# Mutating a helical minibinder against UspA

A single tryptophan occurs in our target sequence, the protein UspA from Bacillales incertae sedis. It lies on a helix at the binding site, beside a loop and among both hydrophobic and charged side chains.

Target: MLEKILLPYDGSSHAKKAVELVKKLCAGSESRCRVTVMYVLEPYTPPPEAAALDVDWAGVAERSGQAIVADAVQALRERGIAADPIVAVGRPAEEIVGEAKRGGYELIVIGRRGLGLFGEIVLGSVSHKVLHLAPCPVLIAQ

Starting 76-residue minibinder: SRREFFDREWKRVFRIVKELKEEIARRNGMTEREASEELLTRGLAIYNLFEAGMPVPELEELFKAFDETVEQLLSN

This is the structural model for those sequences.
Amino acid sequence: MLEKILLPYDGSSHAKKAVELVKKLCAGSESRCRVTVMYVLEPYTPPPEAAALDVDWAGVAERSGQAIVADAVQALRERGIAADPIVAVGRPAEEIVGEAKRGGYELIVIGRRGLGLFGEIVLGSVSHKVLHLAPCPVLIAQ
Amino acid sequence: SRREFFDREWKRVFRIVKELKEEIARRNGMTEREASEELLTRGLAIYNLFEAGMPVPELEELFKAFDETVEQLLSN
Repeated sequence: MLEKILLPYDGSSHAKKAVELVKKLCAGSESRCRVTVMYVLEPYTPPPEAAALDVDWAGVAERSGQAIVADAVQALRERGIAADPIVAVGRPAEEIVGEAKRGGYELIVIGRRGLGLFGEIVLGSVSHKVLHLAPCPVLIAQ
Repeated sequence: SRREFFDREWKRVFRIVKELKEEIARRNGMTEREASEELLTRGLAIYNLFEAGMPVPELEELFKAFDETVEQLLSN
């Protein structure tokens, strides 16, 4: 049975660690893994100096999100891991949990945020909500 | 500060698009809208990485790559 993995990815160093963890999980059985790399696009409001530009900001935003996930998808595919992108629009934790419920994922692999003010390892707000609400196991990459 | 660095570079991206879209369009066989969107797609990706917490040294590399792309589009 293939491992169906949801990999939320925003291009951050924490998200890149999650990609590396997926590579390790799938090592030696790369054809068993099927990874959906998911970027959640938050709405962008251009500043006034950009208001006069004649552009499709929704299309620009969508393509920007695709560019972000493309790195992770390519890195996984170069290892022989089946990987496909999703770019969703909305609030990150809500969209990730919603996709996990719809897609029948066996595992979510997600990065953590950095150390807190007191030297503690602290989960980011997105990772915290995903861990609380996910319908399947969640693995936090460190 | 990290915010001040980003705000300065972000304004520069908009200035580049405004000032160079016509020439880039002409050199690459595209419309001014297409030229603007080509550059802004790259710029907005950097904006999203800034919002995700990317530190200044990595952001500097991304803005350098953006500038190299602009130079390439102007050389066609």

Every structure and binding outcome here is a prediction, with no experimental measurement behind it. All mutations are in the binder, and each design is compared with the best so far, called the working design.

## Phenylalanine 6 to methionine, phenylalanine 14 to isoleucine

Both positions lie in helix 1. Phe6 has no steady target contact, while Phe14 rests against target Pro47, Ala50, Leu53 and Trp57. Together, the mutations make for a better predicted binder, which becomes the working design.

Met6 stays clear of the target. Ile14 meets target Glu49, Ala50 and Leu53, binder Lys18 gains a hydrogen bond to the Glu49 backbone, and binder Leu40 reaches Leu53. The smaller side chain may let helix 1 settle closer, although neither mutation is tested alone.

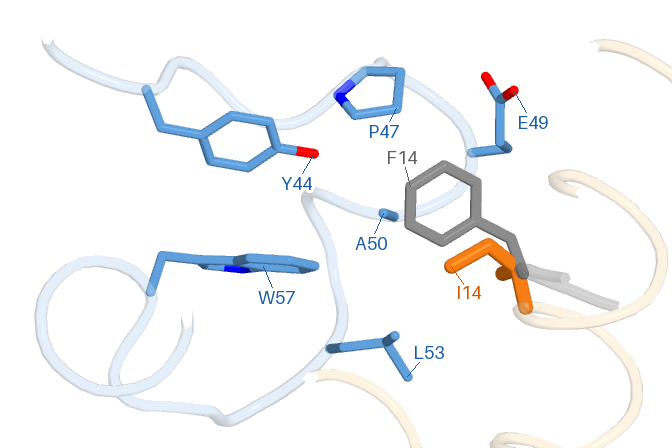
Phenylalanine 14 (gray) to isoleucine (orange), with target residues in blue, including Glu49, Ala50, Leu53 and Trp57. Dashes in these pictures mark polar contacts in a single prediction; some don't hold up in repeat predictions, and the text doesn't count them.

## Lysine 21 to tyrosine, glutamate 37 to tryptophan

Lys21 only grazes target Leu53. Glu37, in helix 2, touches target Val55 and Val60, hydrogen-bonds to the Asp56 backbone and forms a salt bridge with Arg63. With aromatics at both positions, the computed verdict is strongly unfavorable.

No reliable binding arrangement emerges. Tryptophan cannot replace the carboxylate's charge pairing, a plausible cause, but Tyr21 may contribute.

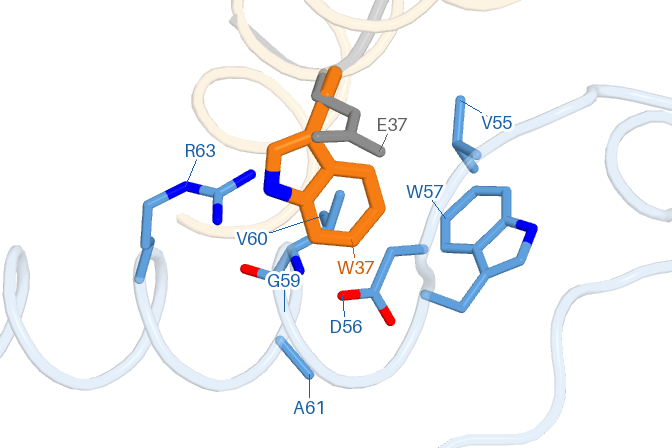
Glutamate 37 to tryptophan, superimposed on the earlier pose, near target Val55, Asp56, Val60 and Arg63.

## Leucine 40 to methionine

Leu40, in helix 2, lies against target Leu53, Val55 and Trp57. Our calculations indicate that methionine is roughly neutral toward complex formation, so leucine stays.

Met40 keeps Leu53 and Trp57 but loses Val55. Binder Arg33 picks up target Asp54, while binder Ile14 leaves Leu53. A flexible hydrophobic substitute apparently suffices here.

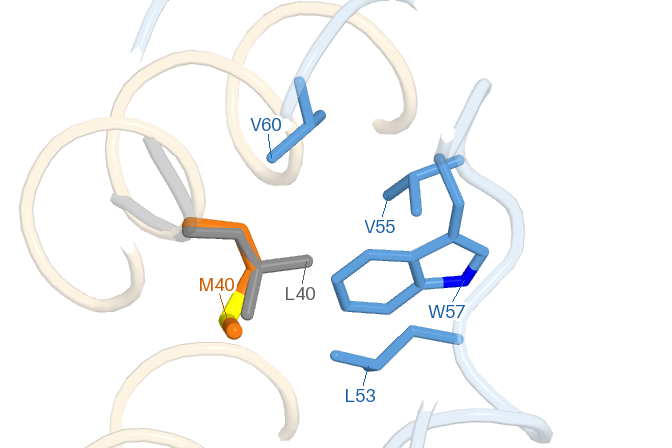
Leucine 40 to methionine, with target Leu53, Val55, Trp57 and Val60.

## Isoleucine 14 to serine

Ile14 covers target Glu49, Ala50 and Leu53. Serine in its place makes for a worse predicted binder.

Ser14 merely brushes Glu49 and Ala50, probably being too small and polar to cover this patch.

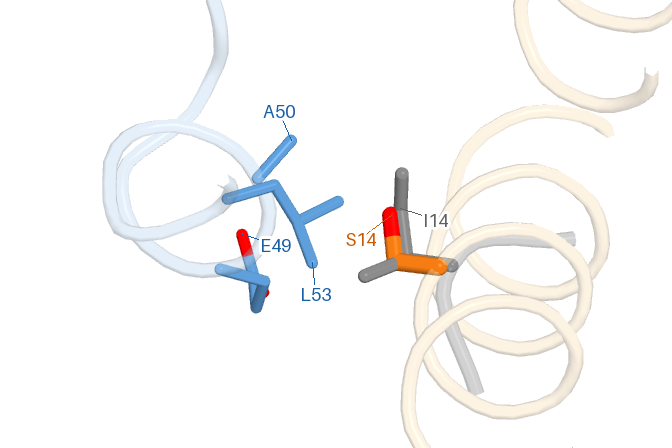
Isoleucine 14 to serine, with target Glu49, Ala50 and Leu53.

## Proline 57 to lysine

Binder Pro57, in helix 3, makes no lasting target contact. For lysine, the computed verdict is neutral, and proline stays.

Lys57 also remains off the interface, which likely explains the result. A new hydrogen bond between binder Asn48 and target Tyr39 brings no evident benefit.

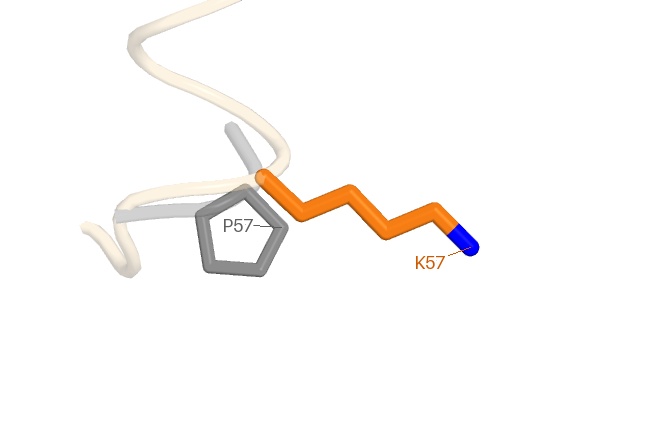
Proline 57 to lysine, with no target residue close enough to draw.

## Glutamate 37 to threonine, alanine 52 to aspartate

Glu37 pairs with target Arg63, and Ala52, further along helix 2, sits against target Asp10 and Ser12. Our calculations indicate that the two mutations strongly disfavor complex formation.

The binder's placement becomes uncertain. Threonine removes the charge opposite Arg63, and aspartate could repel Asp10, so either may be responsible.

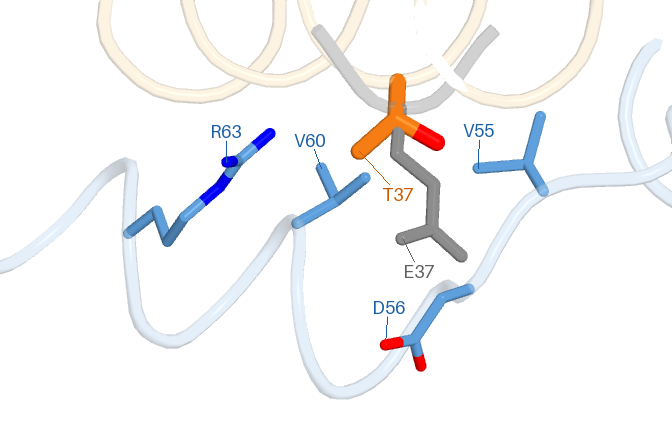
Glutamate 37 to threonine, with target Val55, Asp56, Val60 and Arg63.

## Valine 17 to aspartate

Val17, in helix 1, contacts target Leu53. Aspartate makes for a much worse predicted binder.

Asp17 scarcely reaches Leu53. Binder Ile14 also loses target Glu49 and Leu53, and binder Asn48 loses target Ile68. Burying a charge against leucine is costly, and the disturbance seems to spread across the interface.

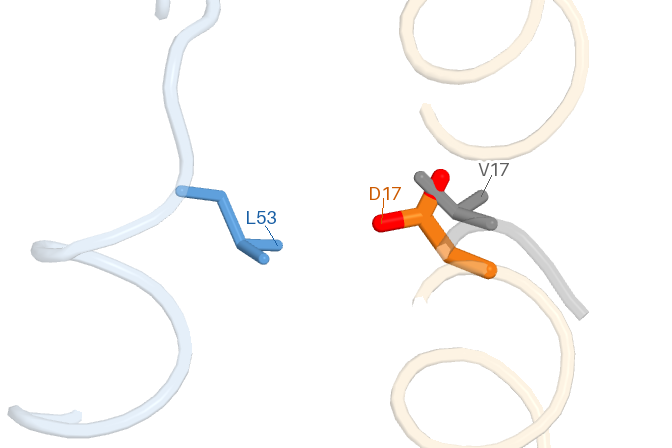
Valine 17 to aspartate, beside target Leu53.

## Asparagine 48 to histidine

Asn48, in helix 2, touches target Ile68. For histidine, the computed verdict is neutral, and the working design is unchanged.

His48 adds target Tyr39 and Leu41 and hydrogen-bonds to Ser64, while binder Thr41 trades its backbone hydrogen bond to Ser64 for packing. The cost of burying a polar ring may offset the wider contact.

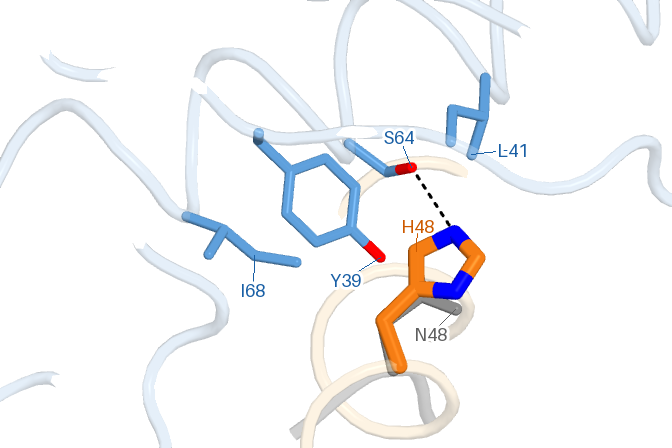
Asparagine 48 to histidine, with target Tyr39, Leu41, Ser64 and Ile68.

## Alanine 45 to lysine, asparagine 48 to glycine

Ala45, in helix 2, faces target Ser64, and Asn48 meets target Ile68. Our calculations indicate that this pair leaves complex formation about the same, so it is not kept.

Lys45 reaches target Ala67 and Ile68 and forms a salt bridge with Asp71. Gly48 hardly touches Ile68, and binder Thr41 again exchanges its hydrogen bond for packing. Gains and losses may cancel.

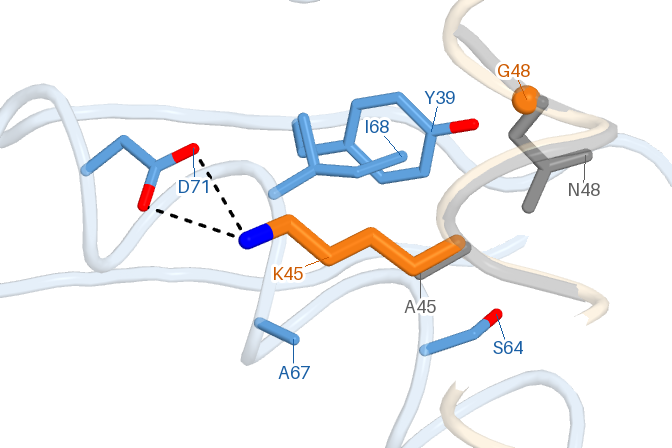
Alanine 45 to lysine and asparagine 48 to glycine, with target Ser64, Ala67, Ile68 and Asp71.

## Isoleucine 14 to asparagine, leucine 40 to tryptophan

Ile14 and Leu40 share target Leu53, and Leu40 also meets Val55 and Trp57. Changing both makes for a much worse predicted binder.

The model finds no convincing pose. Asparagine, like serine, brings polarity to a hydrophobic contact, and tryptophan may crowd position 40; their effects cannot be separated.

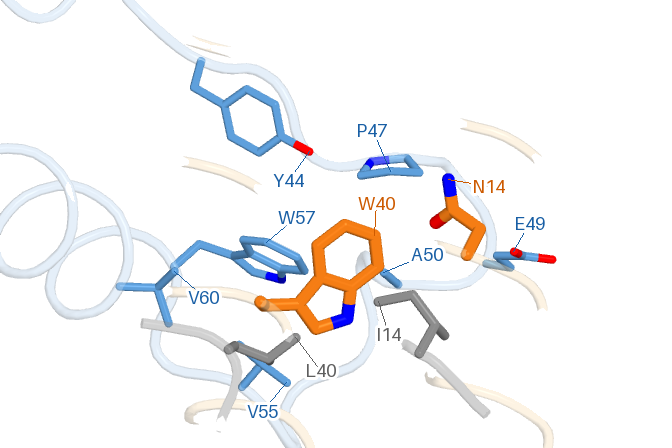
Isoleucine 14 to asparagine and leucine 40 to tryptophan, with target Glu49, Ala50, Val55 and Trp57.

## Isoleucine 14 to leucine, arginine 33 to leucine

Ile14 spans target Glu49, Ala50 and Leu53, while Arg33, in helix 2, leans on target Val55. With two leucines, the computed verdict is unfavorable.

Leu33 keeps Val55, but Leu14 retains only Ala50. Binder Lys18 loses its hydrogen bond and its Leu53 contact, and binder Leu49 loses target Ile68. Shape may therefore matter at position 14, though losing the arginine could also count.

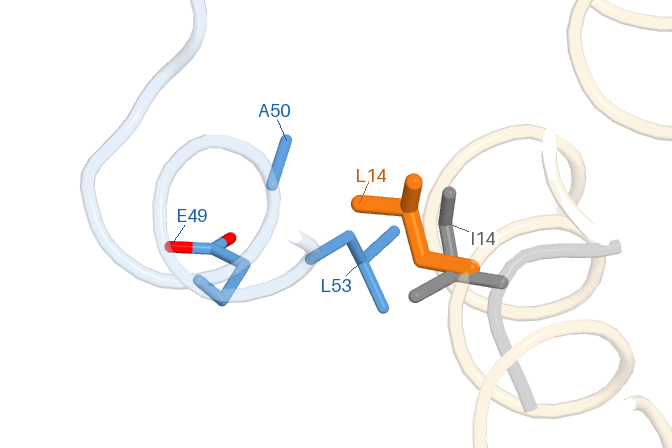
Isoleucine 14 to leucine, with target Glu49, Ala50 and Leu53.

## Leucine 44 to glycine

Binder Leu44, in helix 2, nestles among target Tyr44, Val60, Ala61 and Ser64. Our calculations indicate that glycine disfavors complex formation.

Gly44 only skims Ser64, and binder Leu40 shifts from target Leu53 to Val60. Glycine probably leaves a cavity and may also loosen the helix.

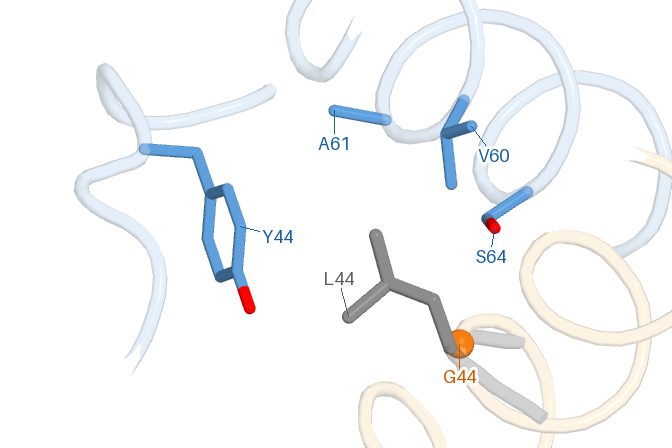
Leucine 44 to glycine, with target Tyr44, Val60, Ala61 and Ser64.

## Glutamate 37 to lysine, alanine 52 to glycine

Glu37 engages target Arg63 and the Asp56 backbone, and Ala52 adjoins target Asp10 and Ser12. These mutations make for a much worse predicted binder.

Lys37 puts a positive charge against Arg63. Gly52 forms a backbone hydrogen bond with target Arg113, and binder Asn48 loses target Ile68. Repulsion is a likely cause, although position 37 is never mutated alone.

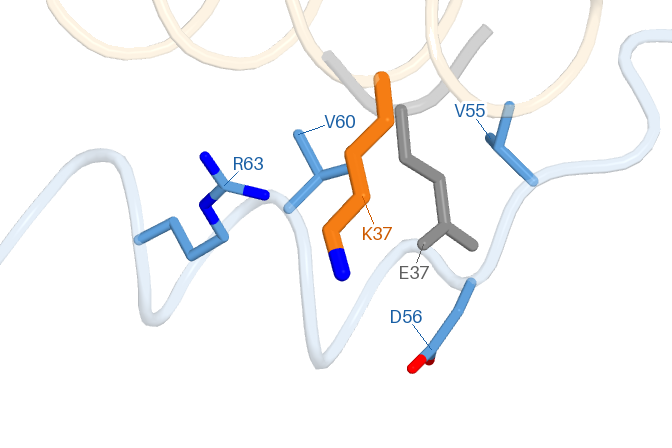
Glutamate 37 to lysine, with target Val55, Asp56, Val60 and Arg63.

## Isoleucine 14 to methionine, leucine 44 to alanine

Ile14 contacts the target around Ala50, and Leu44 fills the space by target Tyr44 and Val60. For this pair, the computed verdict is strongly unfavorable.

No dependable complex is modelled. Alanine presumably leaves a gap, as glycine does, and methionine may fit less snugly than isoleucine.

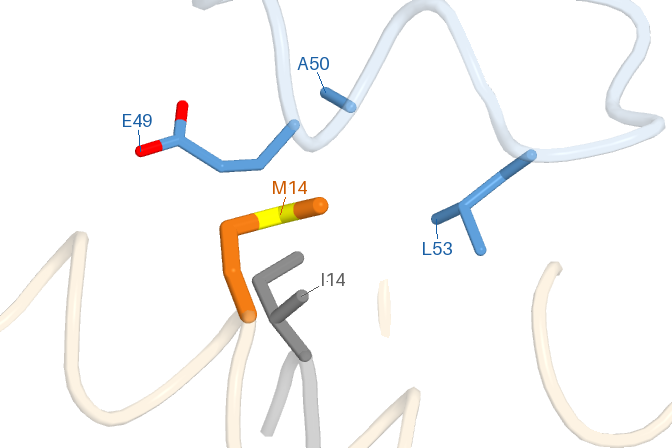
Isoleucine 14 to methionine, with target Glu49, Ala50 and Leu53.

## Asparagine 48 to phenylalanine

Asn48 touches only target Ile68. Our calculations indicate that phenylalanine favors complex formation, and this becomes the working design.

Phe48 contacts target Leu41, Tyr44, Ala61, Ser64 and Ile68. Since histidine brings no gain, the benefit probably comes from a ring that is both large and nonpolar.

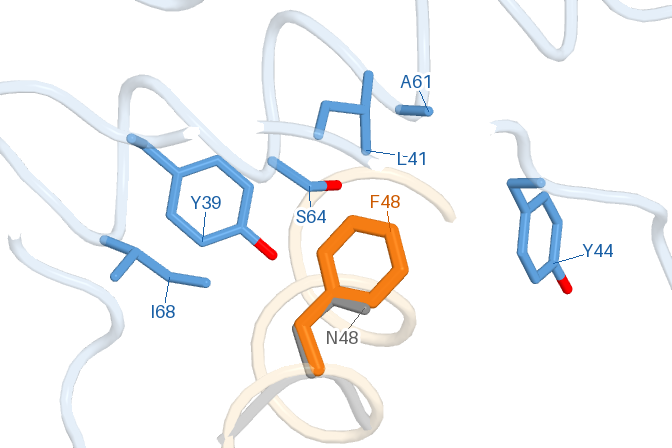
Asparagine 48 to phenylalanine, with target Leu41, Tyr44, Ala61, Ser64 and Ile68.

## Arginine 33 to lysine, phenylalanine 50 to histidine

Arg33 touches target Val55, while Phe50, also in helix 2, has no steady target contact. The mutations make for an essentially unchanged predicted binder and are not retained.

Lys33 moves to target Asp54, His50 stays off the interface, and binder Ile14 and Leu40 lose target Leu53. The contacts do not explain why those losses cost so little.

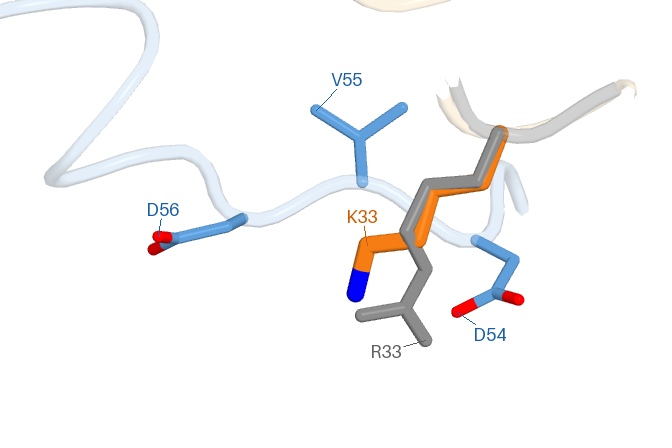
Arginine 33 to lysine, with target Asp54, Val55 and Asp56.

## Phenylalanine 48 to valine, leucine 49 to glutamine

Phe48 spreads from target Leu41 to Ile68, and neighboring binder Leu49 touches target Gly11 and Ile68. For this pair, the computed verdict is strongly unfavorable.

Val48 reaches only target Tyr39 and Ile68, and Gln49 keeps only Ile68. Both mutations remove hydrophobic surface, so both may contribute.

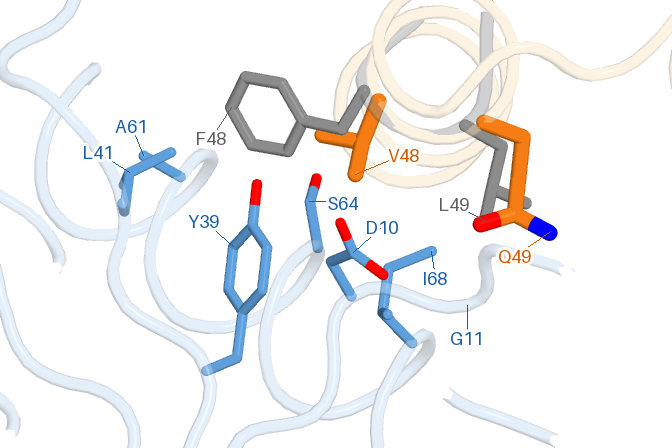
Phenylalanine 48 to valine and leucine 49 to glutamine, with target Gly11, Tyr39, Leu41 and Ile68.

## What the target asks of a binder

The best design carries phenylalanine 6 to methionine, phenylalanine 14 to isoleucine and asparagine 48 to phenylalanine. It is predicted to bind far better than the start, with a confidently modelled interface.

Final sequence: SRREFMDREWKRVIRIVKELKEEIARRNGMTEREASEELLTRGLAIYFLFEAGMPVPELEELFKAFDETVEQLLSN

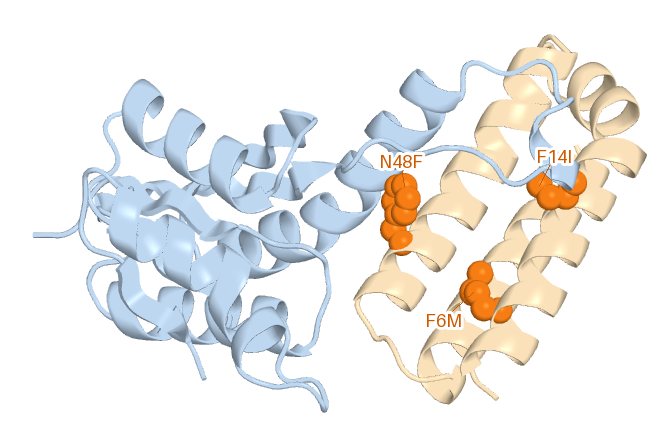
The final complex, with the target pale blue, the binder pale orange and the changed side chains as orange spheres.

The predictions favor a hydrophobic stripe along binder helix 2: leucine or methionine at 40 against target Trp57, leucine at 44 beside target Tyr44 and Val60, and phenylalanine at 48 between target Leu41 and Ile68. On helix 1, they favor Ile14 and Val17 around target Leu53. Evidence from paired mutations also supports keeping binder Glu37 opposite target Arg63 and, less directly, binder Leu49 and Ala52.

Binder positions 33, 45, 50 and 57 appear more tolerant. The calculations argue against small polar residues at 14, a negative charge at 17, shrinking 44, and probably a positive charge at 37. Added contacts alone do not ensure a predicted gain; the side chain's shape and polarity must suit the surface it covers.